# Side-chain swaps in a minibinder against an Ottowia SMI1/KNR4 family protein

The target was an SMI1/KNR4 family protein from Ottowia.

Target sequence: MNNSIIGMDFFKTETLPEYFSFPPDFVNFISLKKPPNLFPWWLMCHYPGTSDAWLKLLRRSYPARQLIPFAKYDYTDDIACFDASLPSKNPSVYYIHMFATPGWENRGNVIDFNAWLQAALEDARRDKEDVQ

Starting binder sequence: MKKKYKKINKEEIKKELEKFLKKYGKDKSSKLFKKFKDYIFEKEKDIIRKKDRGILEAIIAVVWEKSQ

The predicted pose of the binder on its target:
């Protein structure tokens, strides 16, 4: 049986760590019929092939890291990634500035997906207010 | 008067990549990917919707990885 939720197969060419599983809050969020709009964040799983493409790029750029990308910020080269360096049901989320020299890409982290989601919703709210 | 926006065309992006790689060579460097992405975004910035930028970036990444 694939490592996918029914109808949502994000990684077809890249192998995830065997111990990695998506946190329940992420699975619940992407299963919503009408999820809130996260712009300027967008989820890679919403666009076919995108999760694979970014994981390949991430692994080429930063081979010493074990990260699973899931979101991209529209205004910058920042992505959000689950920490897959250790088994966890609820991994930390890292902000990675893509194309930074190796060693300079880590732009912080939050404790889990829900913390990331609350920050992303706040970014979205602020961005909406700036468009008048 | 409504502003008219272009729909994202994956085949157009693929053709642009073919031309780009002939000019700059084929390599897997993230610097070359960023150069291509920035070129496409600059070309398209005034003719795609702001909300469609994610779709464009996703298509670019997929087209890039399939060419490598």

All structures and binding effects were computed, not measured.

## Round 1

Swapping F to R at position 33, in binder helix 2, sharply reduced predicted binding. F33 had rested against target W54, L57 and F99, whereas the variant could not be placed reliably on the target. This hydrophobic patch probably offered little compensation for burying a charge. The starting design remained the current lead.

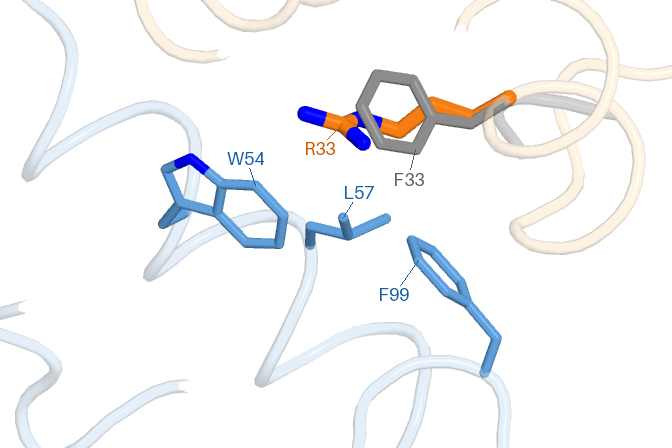
F (gray) to R (orange) at binder position 33, overlaid on the earlier pose, with target W54, L57 and F99 in blue. Throughout, dashed lines are the polar contacts of just the one model drawn; the text goes by what most predictions agree on, which may be fewer bonds.

## Round 2

With S to A at position 30, in helix 2, predicted binding was essentially unchanged. Both side chains touched target F99, suggesting that the serine hydroxyl contributed little. The swap was not kept.

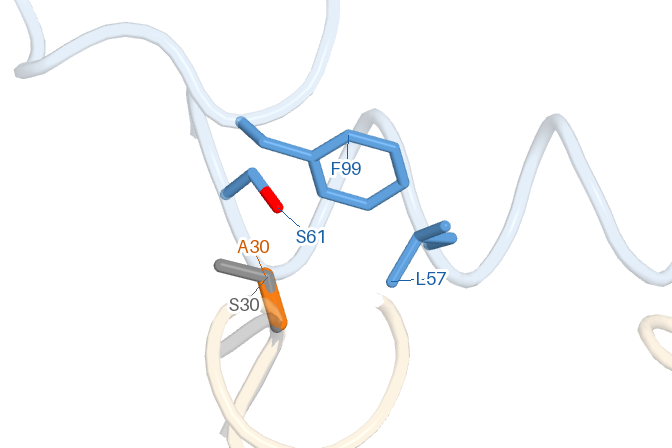
S to A at binder position 30, with target L57, S61 and F99.

## Round 3

A variant with F to K at position 33 was predicted to bind far worse and was discarded. No dependable binding geometry emerged once the ring lying against target W54, L57 and F99 was gone. As with arginine, a flexible chain with a charged tip was apparently a poor substitute for an aromatic surface.

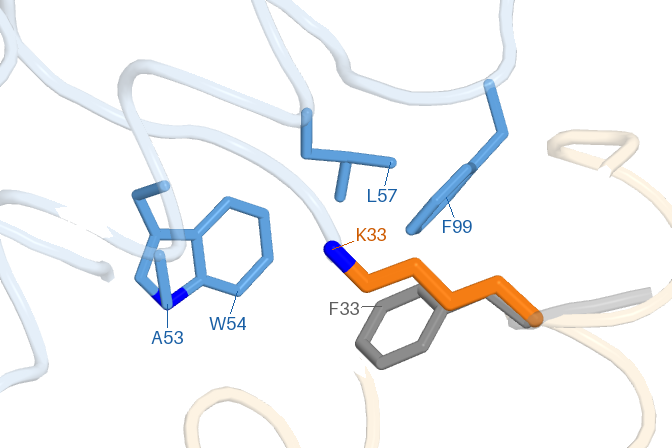
F to K at binder position 33, overlaid on the earlier pose, with target A53, W54, L57 and F99.

## Round 4

Two helix 3 swaps, R to I at position 53 and E to Q at position 65, together caused a large decrease in predicted affinity. In the current lead, binder R53 formed a salt bridge with target D74, while binder E65 paired with target R60 and touched target A53 and K56. The variant's placement was uncertain, and it was dropped. Removing two charge pairs was a plausible cause, but neither swap was tested alone.

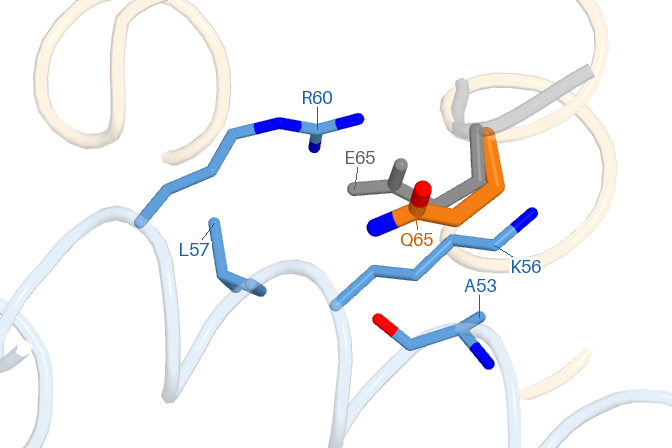
E to Q at binder position 65, overlaid on the earlier pose, with target A53, K56, L57 and R60.

## Round 5

Changing S to D at position 30 left predicted affinity about the same. Where serine had touched target F99, aspartate met target L57, formed a salt bridge with target R60 and hydrogen-bonded to target S61. The cost of stripping water from the carboxylate may have offset these interactions. Serine was retained.

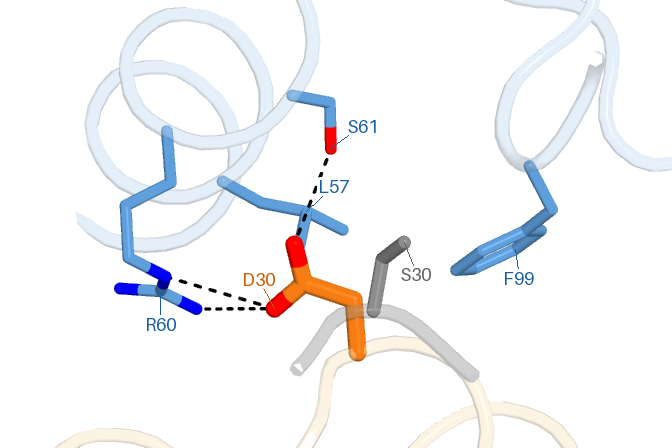
S to D at binder position 30, with target L57, R60, S61 and F99.

## Round 6

The swap of A to S at position 58, in helix 3, improved predicted binding. Serine preserved alanine's contacts with target Y47 and T50 and added a hydrogen bond to T50, although binder K50 lost its salt bridge with target D127. In this background, a hydroxyl that added little bulk may have been useful. The variant became the current lead.

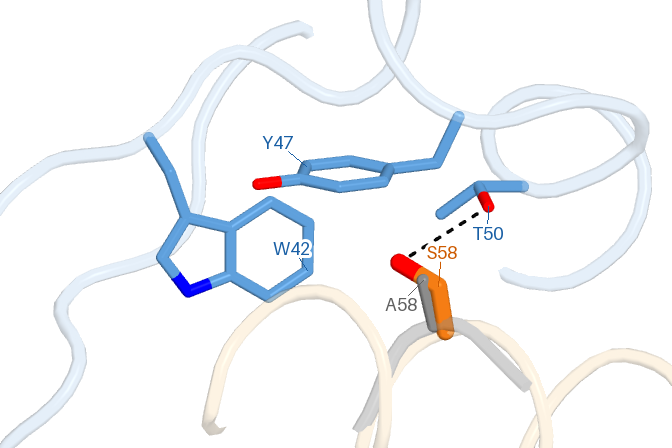
A to S at binder position 58, with target W42, Y47 and T50.

## Round 7

Combining K to R at position 31 with E to K at position 57 gave a design far inferior by the score. Binder K31, in helix 2, had only grazed target F99, and arginine made no lasting contact. Binder E57, in helix 3, had lain against target W42 and W54 and formed a salt bridge with target K72. Lysine kept the W42 contact and bonded to target D74, but put a positive charge beside K72. That repulsion could explain the loss, though the swaps were not separated. Neither was kept.

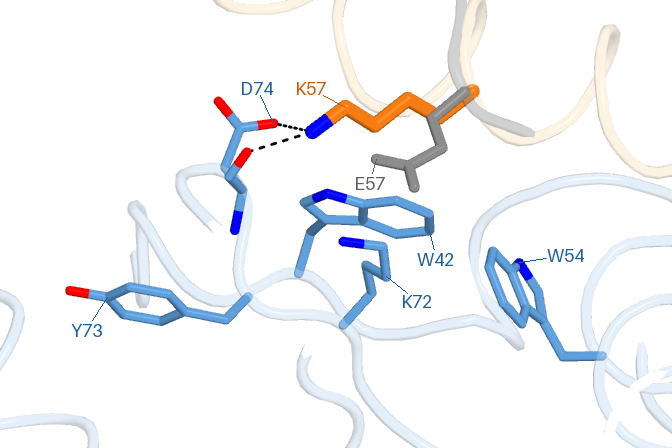
E to K at binder position 57, with target W42, W54, K72, Y73 and D74.

## Round 8

G to E at position 54, in helix 3, made no appreciable difference to predicted binding. Glycine had only brushed target W42, Y47 and D74, while glutamate pressed against both aromatic residues and hydrogen-bonded to Y47. However, binder K50 lost its contacts with target Y75, and binder R53 no longer lay closely against target D74. Gains and losses may have cancelled, and glycine stayed.

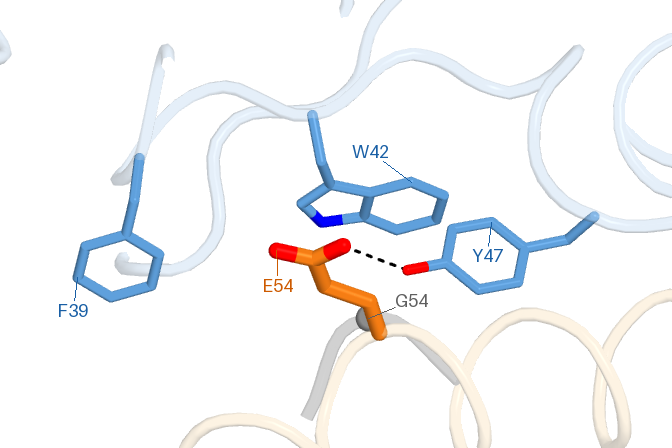
G to E at binder position 54, with target F39, W42 and Y47.

## Round 9

After a swap of K to W at position 50, in helix 3, predicted affinity decreased steeply. Lysine had lain against target F39 and Y75 and donated a hydrogen bond to Y75. Tryptophan retained only a nonpolar contact with Y75. Despite its aromatic character, this site seemed to suit a slender chain with a polar tip better than a rigid ring. The current lead stood.

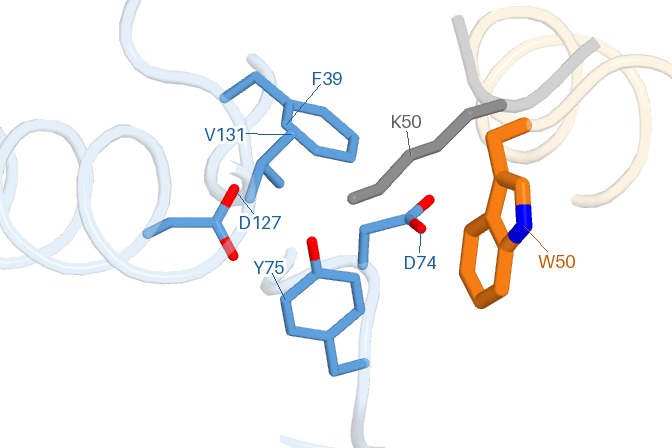
K to W at binder position 50, with target F39, D74, Y75, D127 and V131.

## Round 10

The design carrying A to I at position 61, in helix 3, was predicted to bind better. Alanine had reached only target W54, whereas isoleucine also met A53 and L57 on the same target helix, probably covering this hydrophobic surface more fully. Elsewhere, binder K34 settled against target D77, binder K37 came near the like-charged target K72, and binder E57 lost contact with target W54. This design became the current lead, carrying S58 and I61.

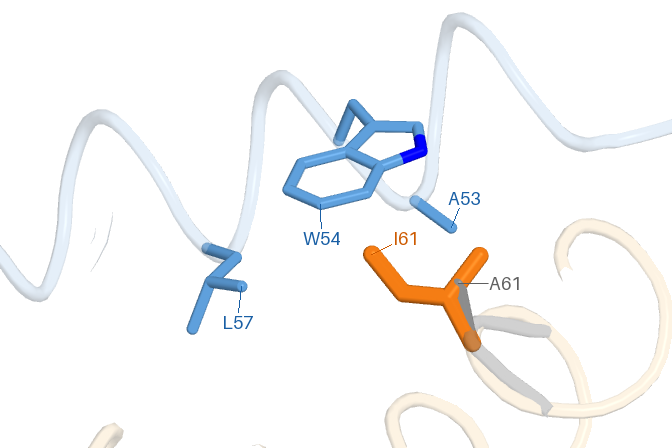
A to I at binder position 61, with target A53, W54 and L57.

## Round 11

Swapping S to T at position 58 greatly reduced predicted binding. Threonine still touched target Y47 and T50, but the hydrogen bond to T50 disappeared. Binder E57 regained contact with target W54 while approaching the like-charged target D77. The extra methyl group may have crowded a tight site and shifted its neighbours. Serine was kept.

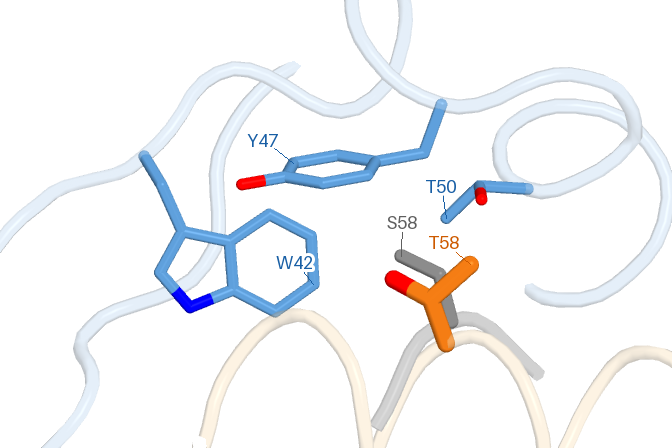
S to T at binder position 58, with target W42, Y47 and T50.

## Round 12

Together, K to E at position 34 and I to K at position 55 left predicted binding roughly level. In helix 2, binder E34 still touched target F99, but like charges replaced the salt bridge with target D77. In helix 3, binder K55 met target Y47 as isoleucine had. The contacts did not explain why the charge reversal carried no net penalty. The pair was not adopted.

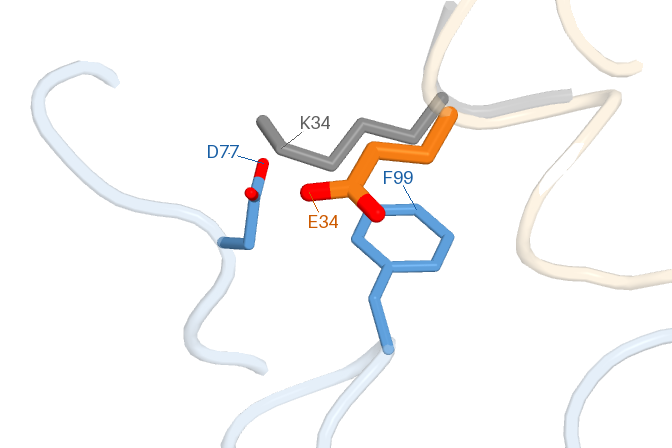
K to E at binder position 34, with target D77 and F99.

## Round 13

Pairing L to Q at position 21 with I to K at position 55 increased predicted affinity. Position 21, in helix 1, made no persistent target contact with either side chain, and position 55 continued to touch target Y47. Binder K34 lay less closely against target D77. These contacts gave no clear reason for the gain, and neither swap could be credited alone. Both joined S58 and I61 in the current lead.

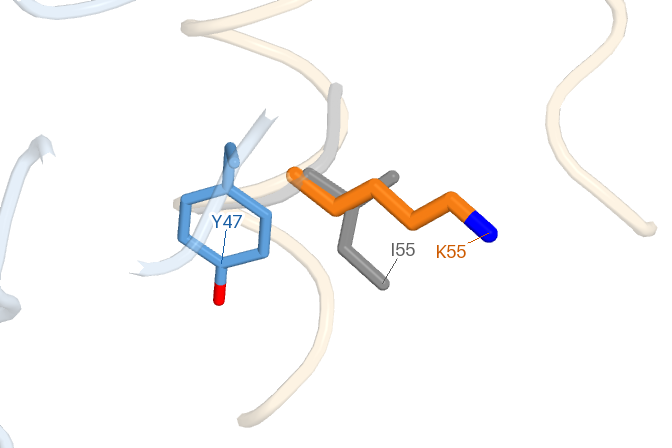
I to K at binder position 55, with target Y47.

## Round 14

Reverting S to A at position 58 had little effect on predicted affinity. Alanine gave up the hydrogen bond to target T50, still touched target Y47 and T50, and added contact with target W42. The bond thus appeared dispensable in this background, suggesting that threonine's penalty had come more from its shape. S58 remained in the current lead.

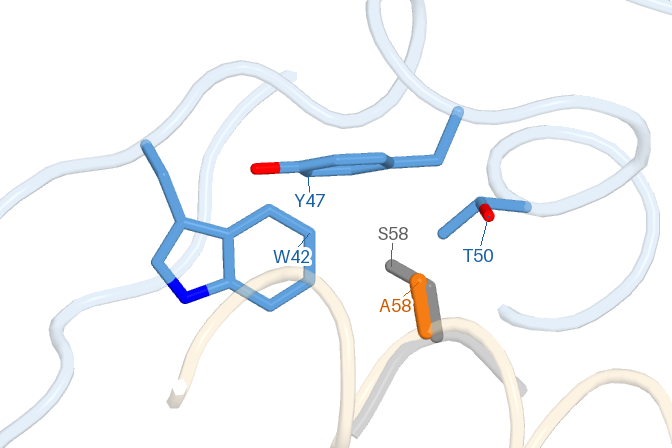
S to A at binder position 58, with target W42, Y47 and T50.

## Round 15

A variant with Y to H at position 24 and W to F at position 64 was predicted to bind about as well as the current lead. Position 24, in helix 1, had no stable target contact before or after, and either ring at position 64 only skimmed target R60. Their peripheral locations probably explained the tolerance, although binder K37 lost contact with target F99. Neither swap was carried forward.

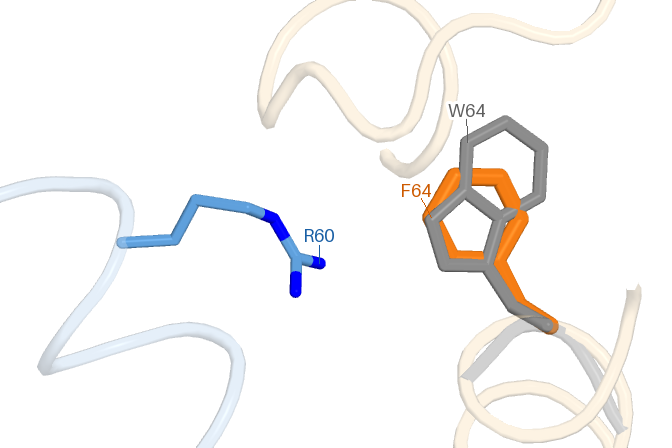
W to F at binder position 64, with target R60.

## Round 16

S to A at position 30, repeated on the current lead, again left predicted binding effectively unchanged. Contact with target F99 persisted without the hydroxyl, consistent with a position that accepted several small side chains. The swap was set aside.

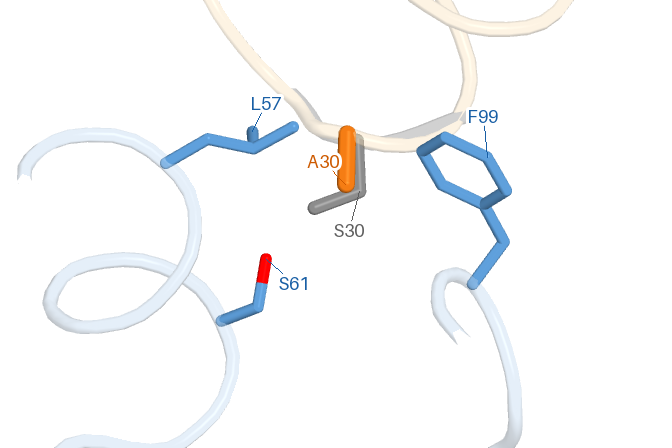
S to A at binder position 30, with target L57, S61 and F99.

## Round 17

With S to P at position 58, the design was predicted to bind much worse and was rejected. Proline touched target W42 and Y47 but lost all contact with target T50. Binder K50 also parted from target F39 and Y75, and binder E57 approached the like-charged target D74. Lacking a backbone amide hydrogen, proline may have distorted helix 3 and displaced these other side chains.

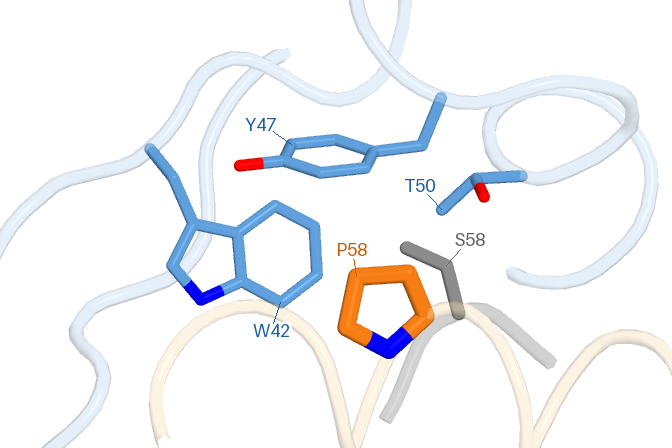
S to P at binder position 58, with target W42, Y47 and T50.

## Round 18

The swap of V to T at position 62, in helix 3, was about equal to the current lead by the score. Both similarly shaped side chains rested on target G49, and the hydroxyl gained no hydrogen bond to the target. Valine was retained.

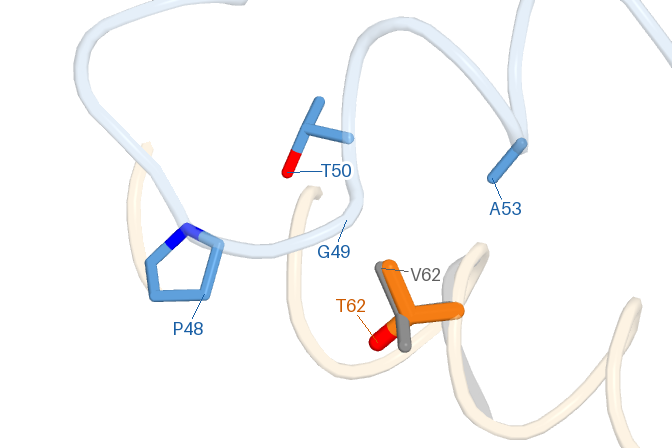
V to T at binder position 62, with target P48, G49, T50 and A53.

## Final design and what the target favored

The best design came from round 13 and was predicted to bind far better than the start, with a confidently modelled interface. It carried L to Q at position 21, I to K at position 55, A to S at position 58 and A to I at position 61.

Final binder sequence: MKKKYKKINKEEIKKELEKFQKKYGKDKSSKLFKKFKDYIFEKEKDIIRKKDRGKLESIIIVVWEKSQ

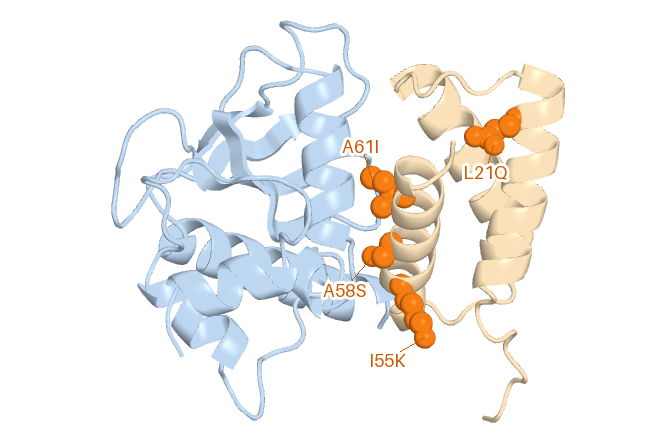
The whole final complex, with the target in pale blue, the binder in pale orange and side chains that differ from the start as orange spheres.

The predictions favored a hydrophobic centre presented by binder helices 2 and 3. This meant an aromatic F33 against target L57 and F99, and isoleucine rather than alanine at position 61 against target A53, W54 and L57. Position 58 called for a small side chain, serine or alanine, beside target Y47 and T50.

Around that centre, the models favored binder K50 reaching target F39 and Y75. They also supported keeping the salt bridges from binder R53, E57 and E65 to target D74, K72 and R60, respectively, although that evidence came only from paired swaps. Binder positions 30, 54 and 62 tolerated the swaps tried, and added polar contacts did not reliably raise predicted affinity.

The predictions argued against a positive charge at binder position 33, tryptophan at position 50, and threonine or proline at position 58. Less directly, they also disfavored reversing the charge at position 57 or neutralizing positions 53 and 65 together.